Student: An aspartate sits near the end of a methionine-bearing helix in this target, a MarR-family transcriptional regulator from Oscillospiraceae, with a helical minibinder lying against it.

The target sequence is: MYDFEKMDPRFVAFVNIFICANRLQAIMDSGFEDITAKQWLAVMMIDAFEEPPTLKQISDMSGVTHQSMRQIVDRLIDKGFLEVVPDKKDKRAIRLVKTEAAAHFRTKKAGQDESFVYRMFECLTEEETSVYCKALAKLCDRLAELKKENDA

The starting binder is: SDADDKADNEGLSLVGQAVFELLRKTKNPQLAMVLLFGIFLFIHFSGNKDAAKEWRRLAKRYMEAFDDGDKEEMREVRRQLAKLVKRVQNQ

Structure prediction before any mutation:
Amino acid sequence: MYDFEKMDPRFVAFVNIFICANRLQAIMDSGFEDITAKQWLAVMMIDAFEEPPTLKQISDMSGVTHQSMRQIVDRLIDKGFLEVVPDKKDKRAIRLVKTEAAAHFRTKKAGQDESFVYRMFECLTEEETSVYCKALAKLCDRLAELKKENDA
Amino acid sequence: SDADDKADNEGLSLVGQAVFELLRKTKNPQLAMVLLFGIFLFIHFSGNKDAAKEWRRLAKRYMEAFDDGDKEEMREVRRQLAKLVKRVQNQ
């Protein structure tokens, strides 16, 4: 039986990465009428490119597999939120374009909109948020390093 | 240099300064893209469409410079991105 006063905070932090990710996804999924959190994020990532991106470019940006991103994109196409156009240089390759229907996604409740990020972080001071950004970036780099070690 | 970037980042919030410091330091292209994307979301939720268009051009330049190892171009793009963020936060 663990004594909470002596418990290593790294184990709690490790578990909380999974729990927070799951809770965030569930909240975002329930907040939209027409799309999931992963679909919304994919549309926002597509919108961040100056020119319509390829599926590979979005997959690389998001860190998910090409297969996982294809499933997300196919659902967005089925819903009419994305269209495909041929790549100018390689006509066998496709690029992803937002439709007008994806200009605004409806939310089910007030506070489930674009202001959610600000509300999510209201429990932290600006200093805590800054430290969190730095710490999480270090962990992301460390996880990439550890993945290379495992694949070697 | 580190001193030049700190001067460029004056006037940013504490969180903004942290984001730009991380962007300068990272050698991981995926993390660079995520940091840039965080800046995009800030601009997007401000509703400033002209700033979002400028951000897209700058982000493309940054990742091309990143892939080329062009540290001078990367620093110049970070300077322009910081200037853009300050304009949005002060509107």

How do they meet?

Tutor: Every structure and binding outcome here comes from computation, not measurement. The binder's second helix follows the target from E126 to A137, and its third covers a greasy patch around target M44 and M61. Its fourth reaches that aspartate, D47, and the loop after it. Each trial is compared with the reference, the best design so far.

Student: The first trial makes F37->K + F45->V in the binder. F37 rests on target L41, M44, M45, A48 and M61, and F45 on target W40 and E114. What happens?

Tutor: The result is a far poorer predicted binder, with no reliable placement on the target. Lysine probably brings charge into a nonpolar patch while valine leaves a gap, though their effects can't be separated.

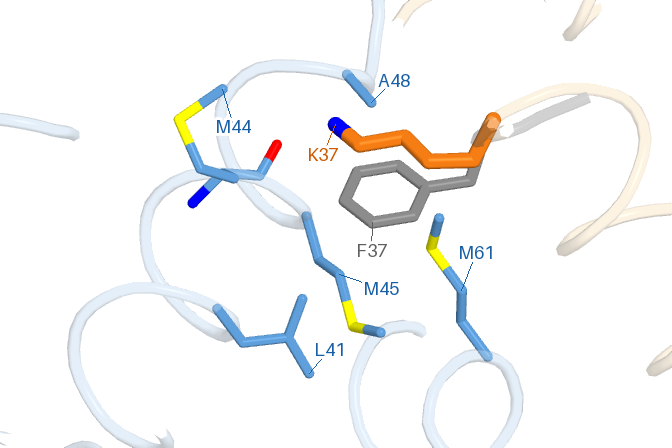
F37->K, overlaid on the earlier pose near target L41, M44, M45, A48 and M61, with the old side chain gray, the new one orange and target residues blue. In every panel, a dashed line is a polar contact in that particular model; only those that persist from model to model count as bonds in the text.

Student: What about F40->Y + R87->K? Binder F40 touches target M44, D47 and A48, while R87 has no lasting contact.

Tutor: This is a better predicted binder and becomes the reference. Y40 gives up M44 but stays against D47 and A48, hydrogen bonding to both D47's side chain and its backbone. K87 makes no steady contact, so the added hydroxyl is the likelier cause, though it isn't tested alone.

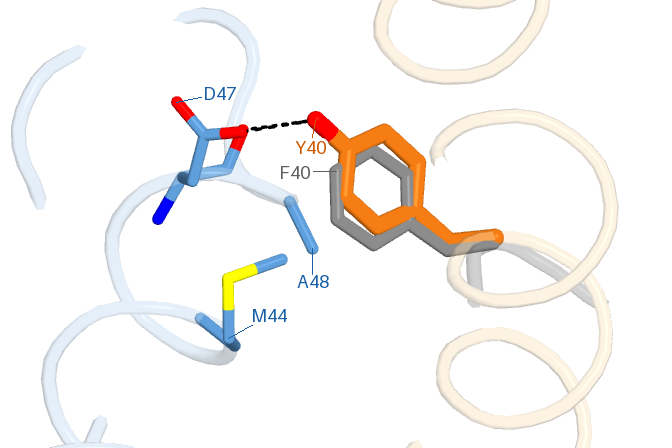
F40->Y beside target M44, D47 and A48.

Student: Next is L22->E + R56->L. Binder L22 lies against target K134 and A137. R56 forms a salt bridge with target D47, hydrogen bonds to its backbone and touches A48, F49 and E50.

Tutor: That gives a much poorer predicted binder, lacking any trustworthy pose. Leucine can't replace arginine's charge or hydrogen bonds, and glutamate may be uncomfortable beside A137. Either could account for it.

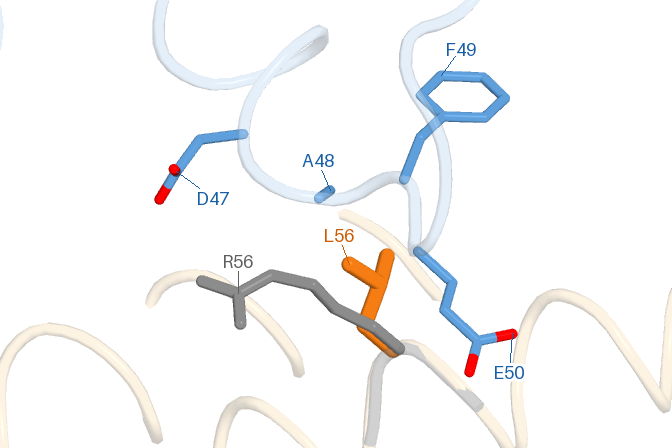
R56->L, overlaid on the earlier pose near target D47, A48, F49 and E50.

Student: And L14->F + L22->R? Binder L14 sits against target E126, E127 and S130, with a backbone hydrogen bond to E126. L22 still touches K134 and A137.

Tutor: The variant is a poorer predicted binder by a wide margin. F14 keeps E126 and E127, but its backbone bond moves to S130, and R22 keeps only A137. The ring may shift the helix, and arginine may be repelled by target K134.

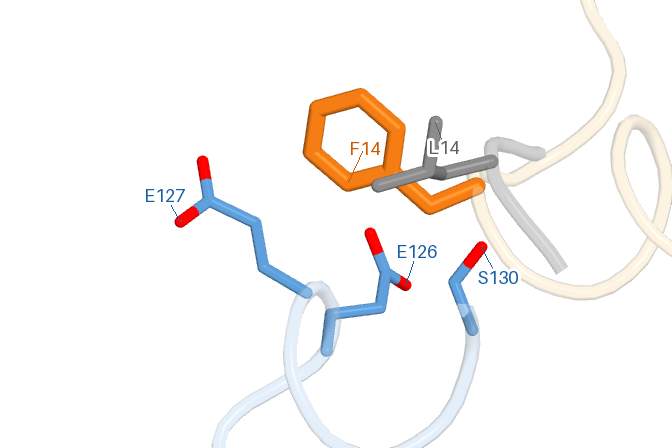
L14->F beside target E126, E127 and S130.

Student: How does R56->V + R57->S fare? Binder R56 holds target D47 and the loop beyond, and R57 leans on target E50.

Tutor: It is a far poorer predicted binder, and no dependable arrangement emerges. Two positive charges vanish from beside an acidic stretch, and both replacements are probably too short to reach it.

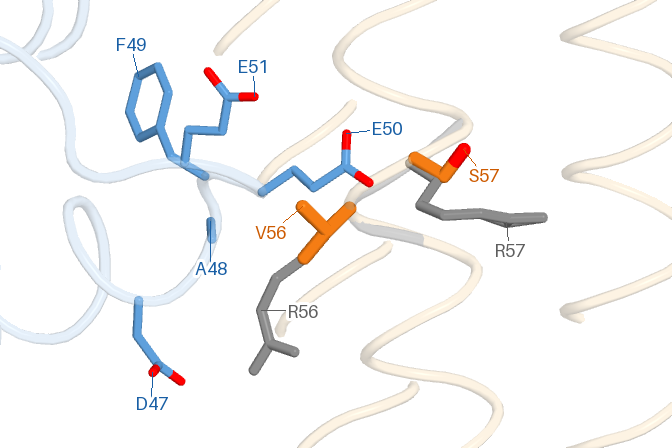
R56->V + R57->S, overlaid on the earlier pose near target D47, A48, F49, E50 and E51.

Student: Then Y40->V + R56->G, where both of the binder's old residues hydrogen bond to target D47?

Tutor: A much poorer predicted binder results, and its position is uncertain. Neither replacement has a side chain that can bond to D47, which likely matters, and glycine may also loosen the helix.

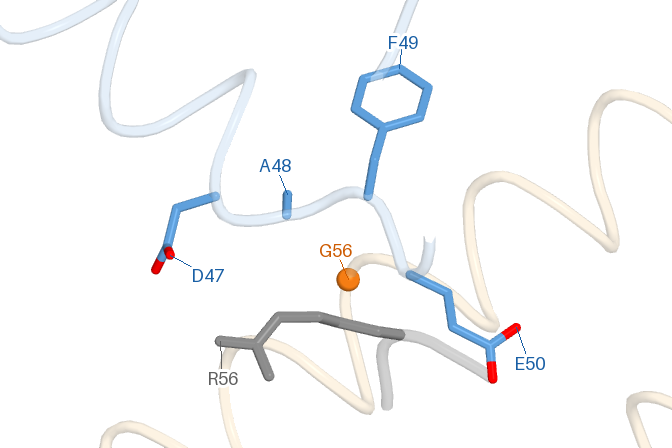
R56->G, overlaid on the earlier pose near target D47, A48, F49 and E50.

Student: Take S13->A + R56->Y. Binder S13 only grazes target E126, while R56 has its salt bridge to D47.

Tutor: This too is a far poorer predicted binder, with no convincing pose. Since S13 contributes little contact, suspicion falls on losing R56. Tyrosine offers bulk and a hydroxyl, but no positive charge.

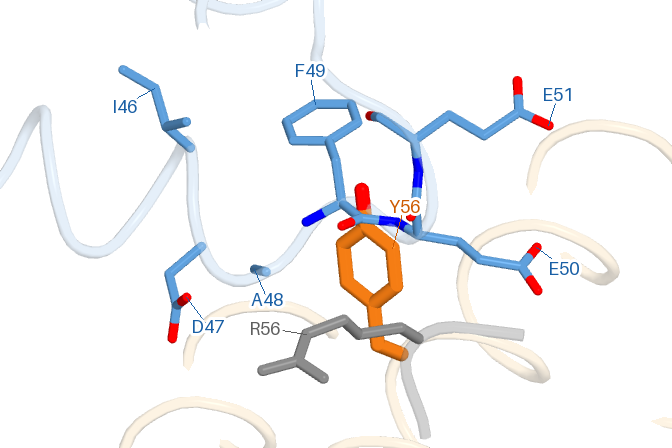
R56->Y, overlaid on the earlier pose near target I46, D47, A48, F49, E50 and E51.

Student: What of L31->I + Y40->L? Binder L31 touches target A137, and Y40 bonds to D47 and rests on A48.

Tutor: The pair makes a much poorer predicted binder that can't be placed with confidence. Leucine has neither the ring nor the hydroxyl, and the starting phenylalanine managed without a hydroxyl, so the ring may matter too. Isoleucine's branching could also disturb the fit at A137.

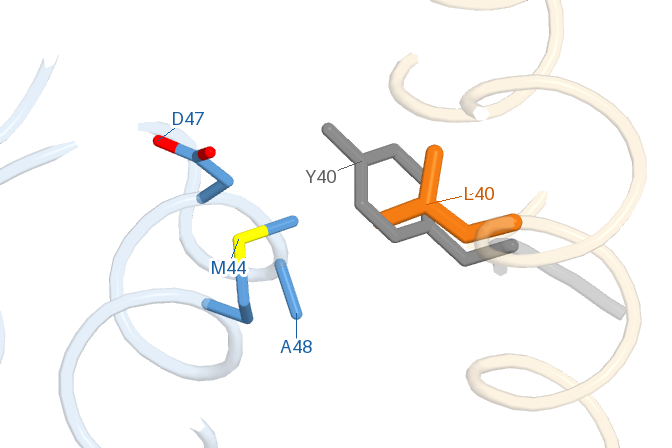
Y40->L beside target M44, D47 and A48.

Student: Now H44->Y + W55->F. Binder H44 lies on target M44, and W55 has no steady contact in the reference.

Tutor: We get a better predicted binder, and both substitutions carry forward. Y44 stays on target M44, F55 just brushes A48, and binder R57 gains a backbone hydrogen bond with E50, though F37 loses A48. A larger ring may cover the methionine better, but the credit can't be assigned to either substitution.

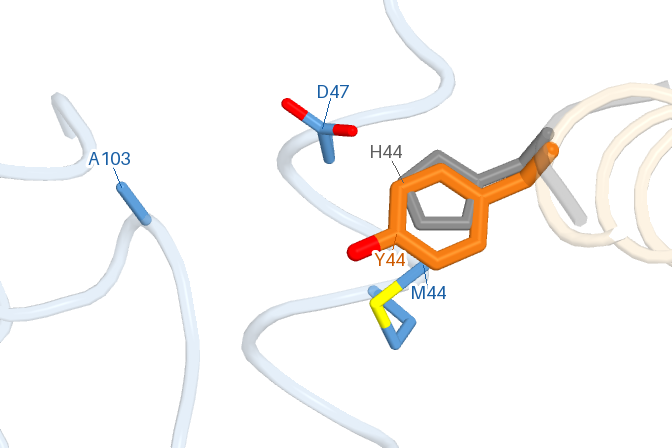
H44->Y with target M44, D47 and A103.

Student: And E21->D + A52->Q? Binder E21 pairs with target K134 in the starting design, but neither position has a stable contact now.

Tutor: It is neither a better nor a poorer predicted binder to any clear degree, so the reference stays. The new residues also make no lasting contact, which may explain the tolerance. Binder R57's backbone bond with E50 disappears at no evident cost.

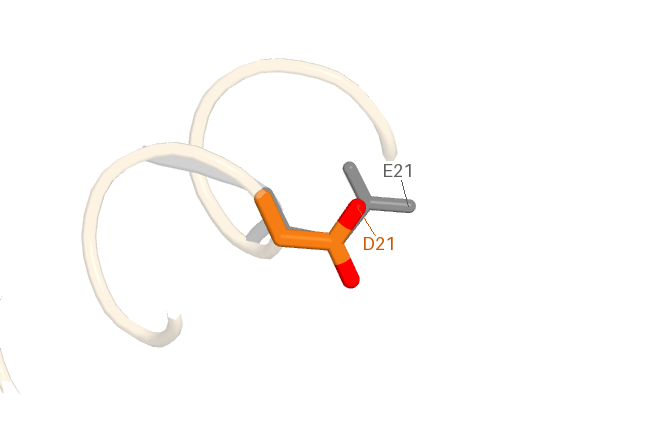
E21->D, with no target residue close enough to be drawn.

Student: What follows from A18->V + F55->W? Binder A18 nestles against target S130 and K134, and F55 skims A48.

Tutor: That one is a far poorer predicted binder. V18 keeps K134 but loses S130, and W55 settles on A48. Elsewhere, binder Q30 leaves target M61. Earlier references accommodate W55, so I suspect valine is too bulky where the two helices come close.

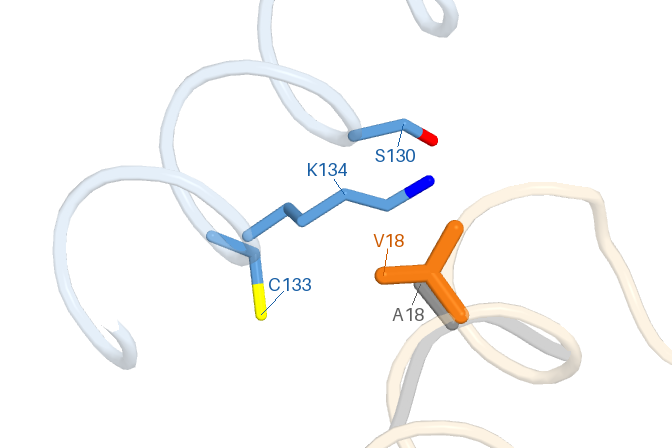
A18->V beside target S130, C133 and K134.

Student: Consider F37->Y + F42->N. Binder F37 covers target L41, M44, M45 and M61, while F42 scarcely reaches Y118.

Tutor: The outcome is a much poorer predicted binder without a credible pose. A hydroxyl at 37 would face nonpolar side chains, with no partner like the aspartate that Y40 finds. Asparagine at 42 might also weaken the binder's own core.

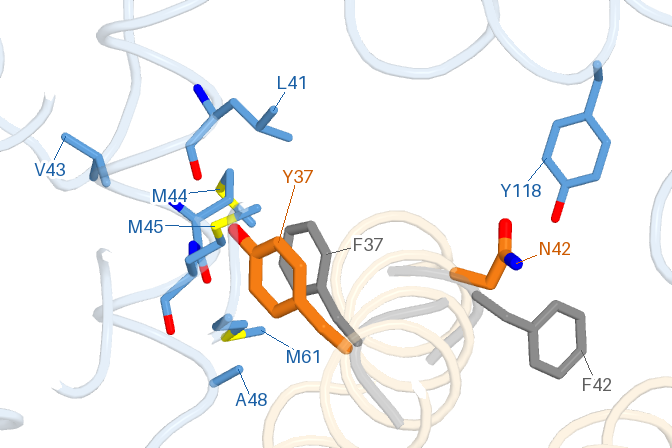
F37->Y + F42->N, overlaid on the earlier pose near target L41, V43, M44, M45, A48, M61 and Y118.

Student: How about V19->I + F55->L? Binder V19 has only a glancing contact with target C133, as F55 does with A48.

Tutor: Together they make a far poorer predicted binder. I19 still grazes C133 and L55 has no steady contact, while binder L14 loses S130 and F37 regains A48. These small shifts don't explain so large a drop; altered packing inside the binder is one possibility.

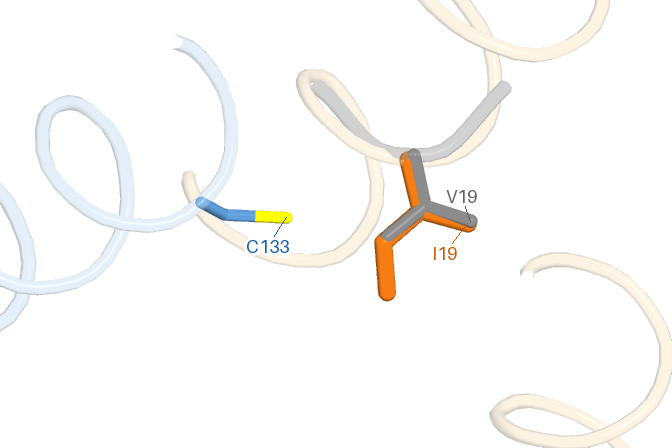
V19->I beside target C133.

Student: Next, P29->K + K49->E, two binder positions with no persistent target contact.

Tutor: This yields a better predicted binder, which takes over as the reference. Neither new residue holds the target, but binder M33 now touches target F49, and R57's backbone bond with E50 goes. The contacts leave the gain largely unexplained. Changes near the starts of two helices may subtly adjust the fold.

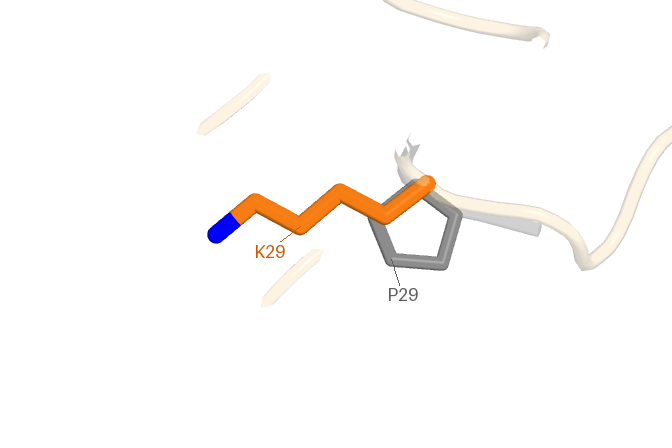
P29->K, with no target residue close enough to be drawn.

Student: And L31->E + R56->S? Binder L31 rests on target A137, and R56 bonds to D47 while lying along A48, F49 and E50.

Tutor: It is a much poorer predicted binder, with no reliable docking position. Serine is short and uncharged, so it probably can't hold D47, while glutamate puts charge at a nonpolar contact close to target D141.

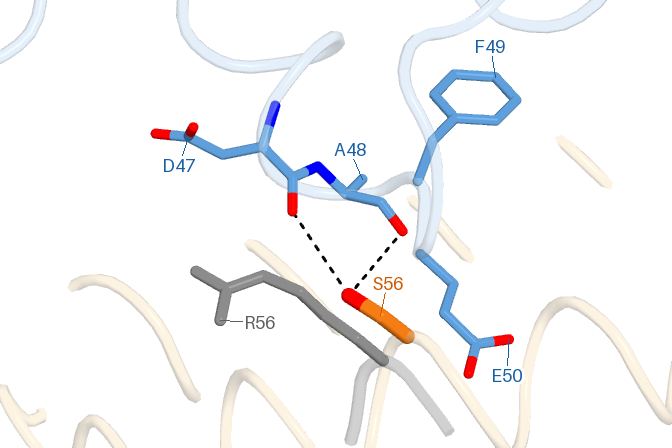
R56->S, overlaid on the earlier pose near target D47, A48, F49 and E50.

Student: Which design comes out best overall?

Tutor: The one carrying P29->K + F40->Y + H44->Y + K49->E + W55->F + R87->K. It is a far better predicted binder than the start, and its interface is modelled with confidence.

Its sequence is: SDADDKADNEGLSLVGQAVFELLRKTKNKQLAMVLLFGIYLFIYFSGNEDAAKEFRRLAKRYMEAFDDGDKEEMREVRRQLAKLVKKVQNQ

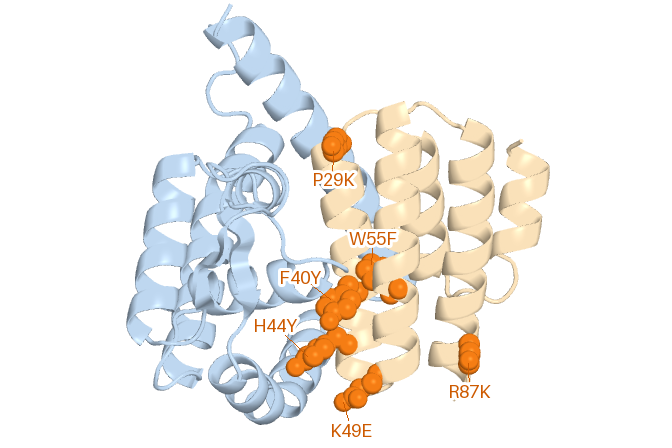
The final complex, with the target pale blue, the binder pale orange and side chains that differ from the start as orange spheres.

Student: So what does this target want from a binder?

Tutor: The predictions favor surrounding target D47 with binder Y40, for its ring and hydroxyl, and R56, for its reach and charge. Every variant lacking R56 is a far poorer predicted binder, though each has a second substitution. Binder R57 and K60 add positive charge beside target E50 and E51.

On the methionine patch, they favor nonpolar and aromatic side chains: binder F37 at the center, M33, L41 and Y44 around it, and F45 against target W40. Along the target's other contact helix, they favor leucines at binder 14, 22 and 31 and a small alanine at 18, with N28 hydrogen bonding to target D141.

Since the substitutions come in pairs, individual blame remains an inference. Still, the predictions argue against charged or polar groups at binder 22, 31 and 37, aliphatic residues at 40, and extra bulk at 14, 18 and 19.